The target is the bacterial ribonuclease VapC, the toxin of a toxin–antitoxin pair.

Target sequence: MRARPSGGARDRTRGRRGVRRRGPRRSRLKVRIVCDTNVLVSALIADGPPNRLLEEAIDGRIDLLLPELVLTELERVLTEKLGFDAPRAGEAIDLLSSLAADLLAAPASVERVTGDPSDDSILACAAAAGADVLATGDRKHLLPVGEHRSVRLLTPQAVLAELRSVR

Starting 72-residue minibinder: MRRSRSSRRALRRRFRTMRRTNARQAVEHFMNKGADSPEGRRLRKRLIRARSSGEPILDESDVAALLAIFRP

The site is mostly helical, mixing hydrophobic target residues (I45, L54, I58, L95) with charged ones (D47, D59, K81, R88). Every structure and every verdict on binding here is computed, not measured. Replacements are made in the binder's parent sequence, the best so far.

Problem: Would you expect R14->Q + F70->Y to destabilise the complex?

Solution: No, predicted stability stays about the same. Q14 in helix 1 still lies against target L95, and Y70 in the terminal loop against target K81, so neither the old charge nor the new hydroxyl seems important. The parent sequence stays.

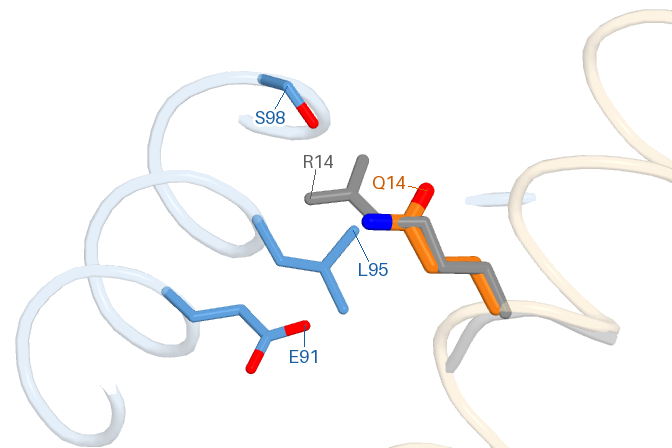
R14->Q near target E91, L95 and S98, with the old side chain gray, the new orange and target residues blue. Dashes in these pictures mark polar contacts in a single prediction; the text goes by what most predictions agree on, which may be fewer bonds.

Problem: Does F15->L + F70->L weaken or strengthen the grip?

Solution: It strengthens the predicted grip, and this design becomes the parent sequence. In helix 1, L15 keeps target L54 and L95 but gives up the ring's contacts with N51, E55 and I58. L70 still meets target K81, and binder R8 gains a salt bridge to target D59. Leucine may fit the hydrophobic patch more comfortably, though neither replacement is tested alone.

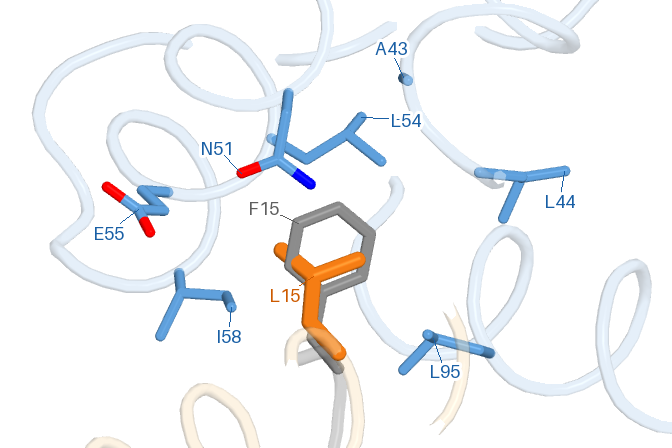
F15->L near target N51, L54, E55, I58 and L95.

Problem: Is binding preserved with D59->Y + V63->H?

Solution: No, predicted binding falls sharply. Binder loop position 59 only grazes the target either way. In helix 3, V63 rests on target S42 and I45; H63 adds N38, V41 and a hydrogen bond to S42. Binder T21 and N22 lose their hydrogen bonds to target R88, perhaps because the bulkier ring shifts the binder.

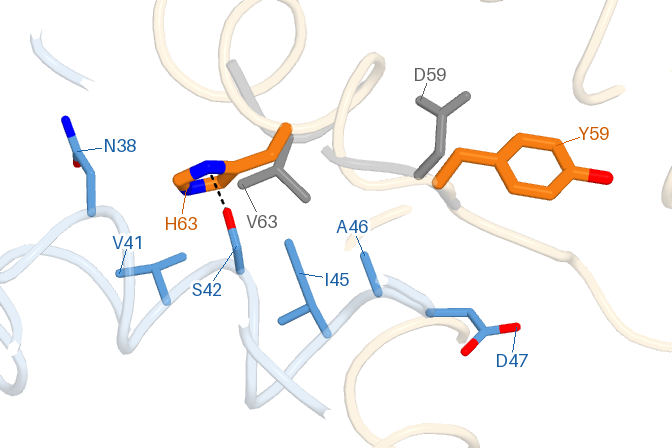
V63->H + D59->Y near target N38, S42, I45 and D47.

Problem: Would you expect L15->E + A26->V to destabilise the complex?

Solution: Yes, it is likely destabilised severely. No reliable binding arrangement emerges, so the new contacts are unknown. A carboxylate plausibly suits target L54 and L95 poorly, though valine could also crowd helix 1 where A26 skims target I45, L82 and F84.

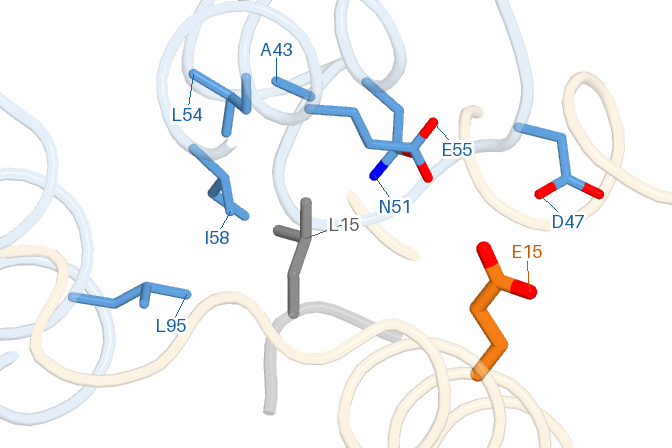
L15->E, overlaid on the parent's pose, near target L54, E55 and L95.

Problem: Could you advise whether R9->M + L11->A + T17->Y weakens or strengthens the grip?

Solution: Neither; the modelled grip is essentially unchanged. In helix 1, positions 9 and 17 make no lasting contact before or after. A11 keeps target I58 but no longer reaches L99, a contact that seems dispensable. The parent sequence stays.

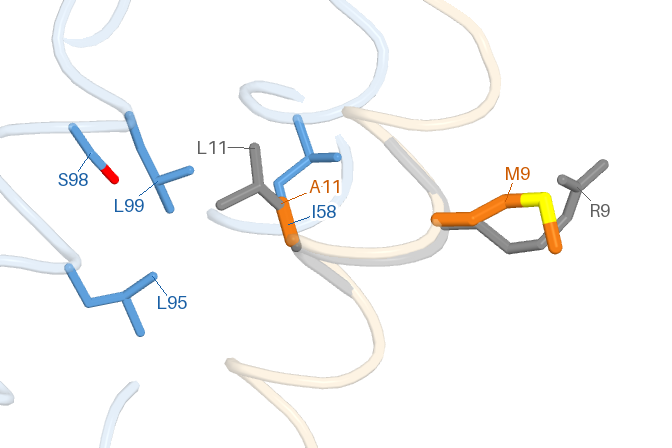
L11->A + R9->M with target I58, L95, S98 and L99.

Problem: Is binding preserved with L58->K + E60->K + V63->E?

Solution: No, it is predicted to drop steeply. Binder L58 lay against target I45 and A46 and paired backbones with D47, while E60, in helix 3, touched target P50. Neither lysine holds a contact. E63 leaves target S42 and I45 for A46 and the D47 backbone. Charges probably cover this largely nonpolar surface poorly.

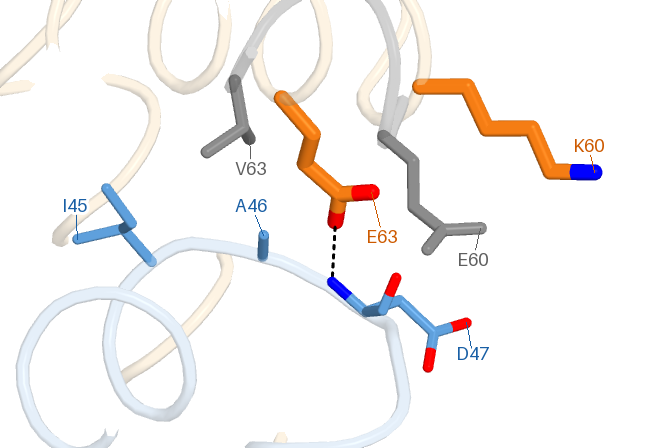
V63->E + E60->K near target I45, A46 and D47, with the old binder overlaid on the new pose.

Problem: Would you expect R8->K + L66->E to destabilise the complex?

Solution: Yes, the predicted loss is large. In helix 1, K8 stays against target I58 and D59 but trades the salt bridge for a hydrogen bond to the D59 backbone. In helix 3, L66 brushed target I45 and L82, whereas E66 makes no stable contact. Charge beside those hydrophobic residues may be the greater cost.

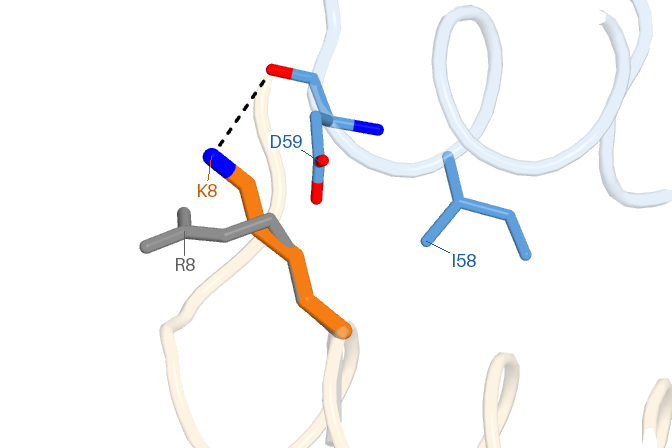
R8->K beside target I58 and D59.

Problem: Does E60->D + L66->F + R71->M weaken or strengthen the grip?

Solution: It weakens the computed grip. D60 keeps target P50, F66 presses more fully on I45 and L82, and M71, in the terminal loop, gains V77 and firmer contact with K81. However, binder L67 loses target L82 and its backbone hydrogen bond to K81. The added hydrophobic contacts may displace existing ones.

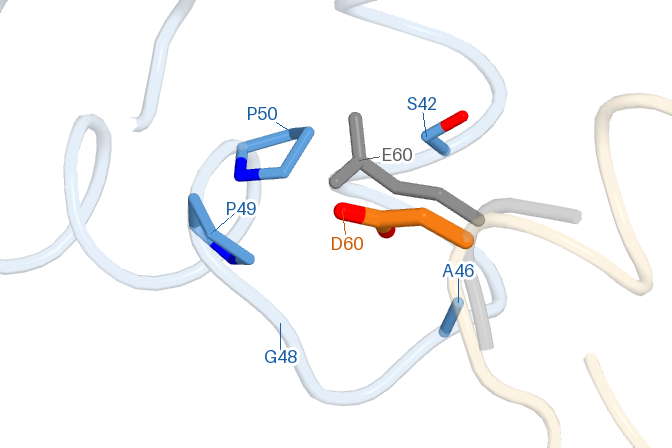
E60->D near target S42, A46, P49 and P50.

Problem: Is binding preserved with R3->F + E60->D?

Solution: Yes, it is essentially preserved in the prediction. In the opening loop, R3 hydrogen-bonded to the backbone of target A57, I58, S98 and L99; F3 instead leans on I58, which may compensate. D60 still touches target P50. Binder R8 loses its salt bridge without evident cost. The parent sequence stays.

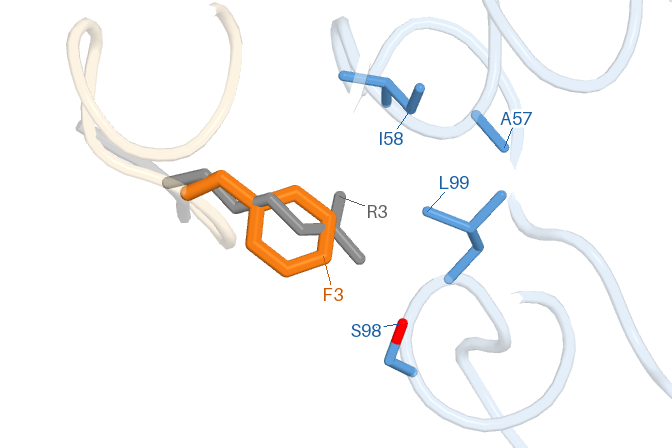
R3->F near target A57, I58, S98 and L99.

Problem: Would you expect E60->A + V63->A to destabilise the complex?

Solution: No, stability likely stays the same. A60 exchanges contact with target P50 for a backbone hydrogen bond to D47. A63 still sits on target S42 and I45, suggesting that a small nonpolar group suffices. The parent sequence stays.

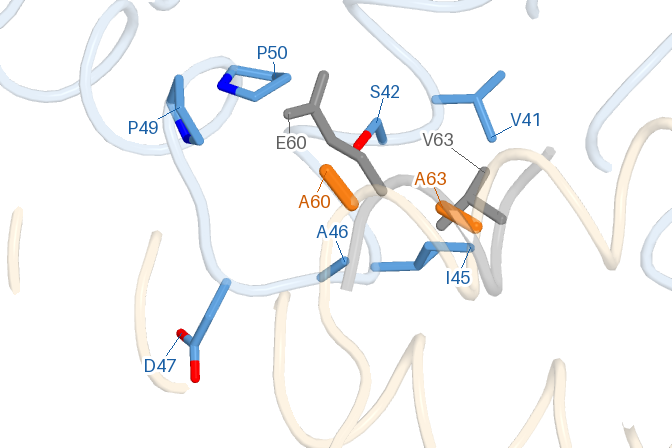
E60->A + V63->A near target S42, I45, D47 and P50.

Problem: Could you advise whether L15->M + V63->E + L70->F weakens or strengthens the grip?

Solution: It greatly weakens the predicted grip. M15 adds target E55 and I58, and F70 adds L82. E63 hydrogen-bonds to target S42 but abandons I45, and binder T21 and N22 lose their bonds to target R88. Glutamate at 63 is again a suspect, though not isolated.

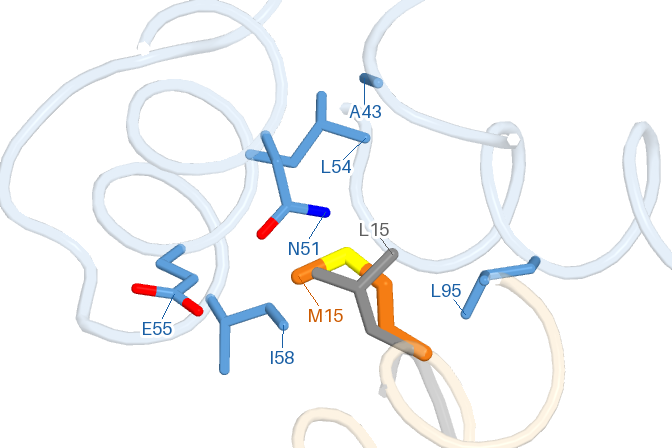
L15->M near target L54, E55, I58 and L95.

Problem: Is binding preserved with L15->R + A23->M?

Solution: No, predicted binding is reduced. R15 gains a hydrogen bond to target N51 and a salt bridge to E55 but loses L95, while binder N22 lets go of target L44 and I45. Position 23, in helix 1, only skims target I45 either way. The polar gains apparently do not repay the lost packing.

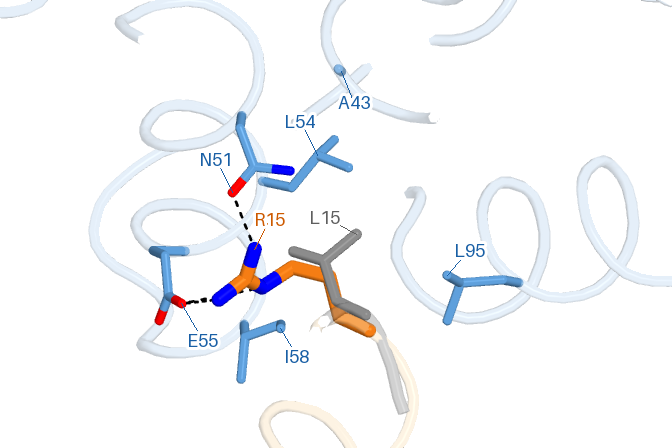
L15->R near target N51, L54, E55 and L95.

Problem: Would you expect M18->H + R19->D to destabilise the complex?

Solution: Yes, it is likely much less stable. In helix 1, H18 keeps target E91 and L95 but loses A92. R19 stretched along target L44, I45 and A46 and formed a salt bridge with D47; D19 only hydrogen-bonds to N51. A short acid probably replaces neither arginine's reach nor its charge.

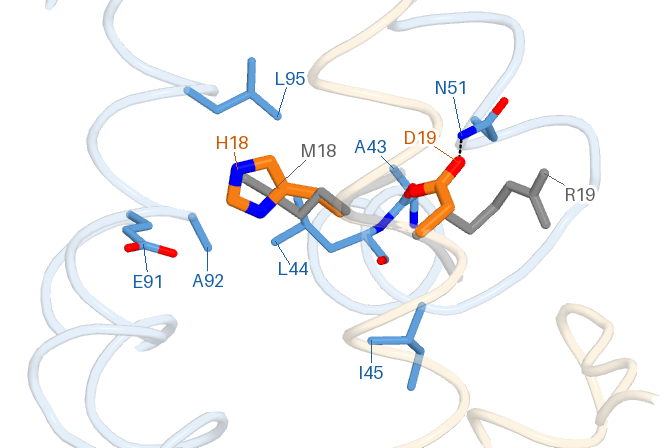
R19->D + M18->H near target L44, I45, N51, E91 and L95.

Problem: Does N22->L + L66->P weaken or strengthen the grip?

Solution: It weakens the modelled grip considerably. In helix 1, N22 hydrogen-bonded to target R88 and the L44 backbone. L22 lies against both, and F84, but its side chain cannot make those bonds. P66 loses its light contact with the target and may also distort helix 3.

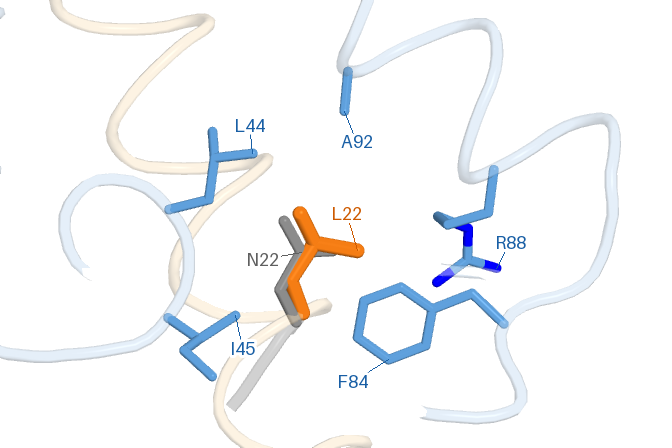
N22->L near target L44, I45, F84 and R88.

Problem: Is binding preserved with L15->F + A26->K + P72->R?

Solution: No, the predicted decline is large. F15 spreads onto target A43, N51, E55 and I58, and K26 hydrogen-bonds to the target L82 backbone. At the binder's end, R72 loses proline's contacts with target E80 and K81. Lysine may crowd a tight spot, but the contacts do not settle the cause.

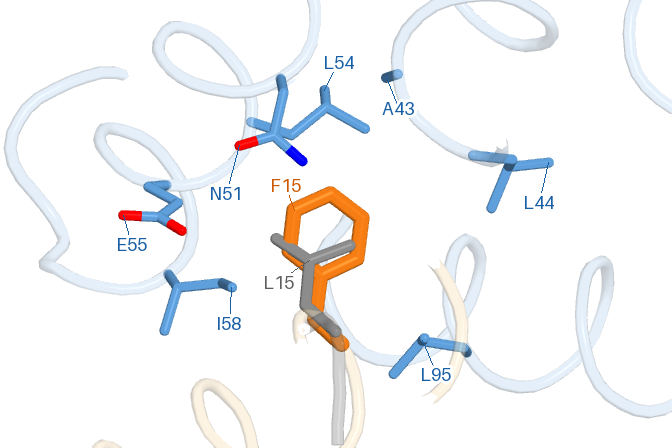
L15->F near target A43, N51, L54, I58 and L95.

Problem: Would you expect R3->F + Q25->A + L58->P to destabilise the complex?

Solution: No, it is likely stabilised, and this design becomes the parent sequence. F3 again leans on target I58. In helix 1, A25 keeps target F84 and R88 but loses a hydrogen bond to the G83 backbone. P58 retains only target I45, while binder T21 and N22 gain contact with target R88. Alanine may let the helix settle closer and proline may stiffen the loop, but neither is isolated.

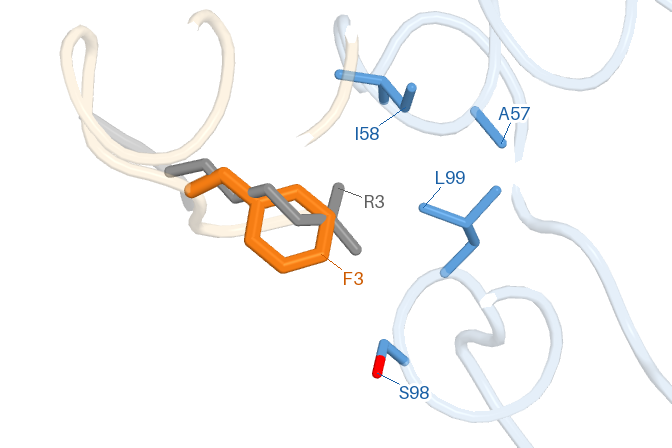
R3->F beside target A57, I58, S98 and L99.

The best design overall carries R3->F + F15->L + Q25->A + L58->P + F70->L and is predicted to bind better than the start.

Final sequence: MRFSRSSRRALRRRLRTMRRTNARAAVEHFMNKGADSPEGRRLRKRLIRARSSGEPIPDESDVAALLAILRP

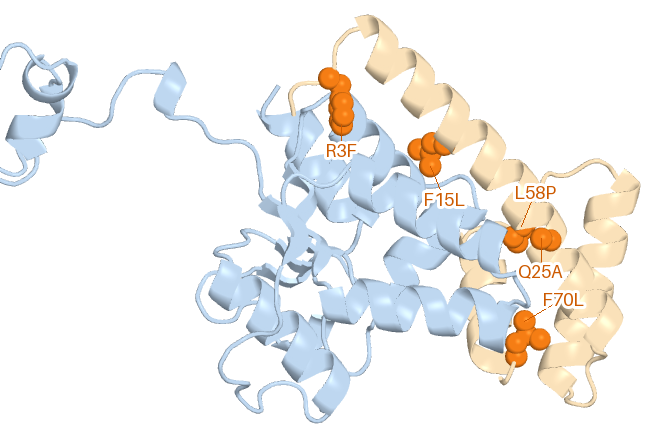
The final complex, target pale blue and binder pale orange, with side chains changed from the start as orange spheres.

Because replacements come in groups, each preference is an inference. The predictions favor an interface carried by helix 1: leucine at 15 against target L54 and L95, methionine at 18 against E91, A92 and L95, and arginine at 19 reaching toward D47. They favor polar T21 and N22 bonding to target R88, with small residues at 25 and 26.

Further along, they favor proline or leucine at 58 and valine or alanine at 63 over target I45, leucine at 66, and L67, L70 and P72 around target K81. Binder positions 3, 9, 11, 14, 17 and 60 look more forgiving.

They disfavor charge at 15, 58, 63 or 66, an acid at 19, bulk at 26 or 63, and proline within helix 3. Extra contacts alone do not reliably improve predicted binding, especially when the hold on target I45 or R88 is lost.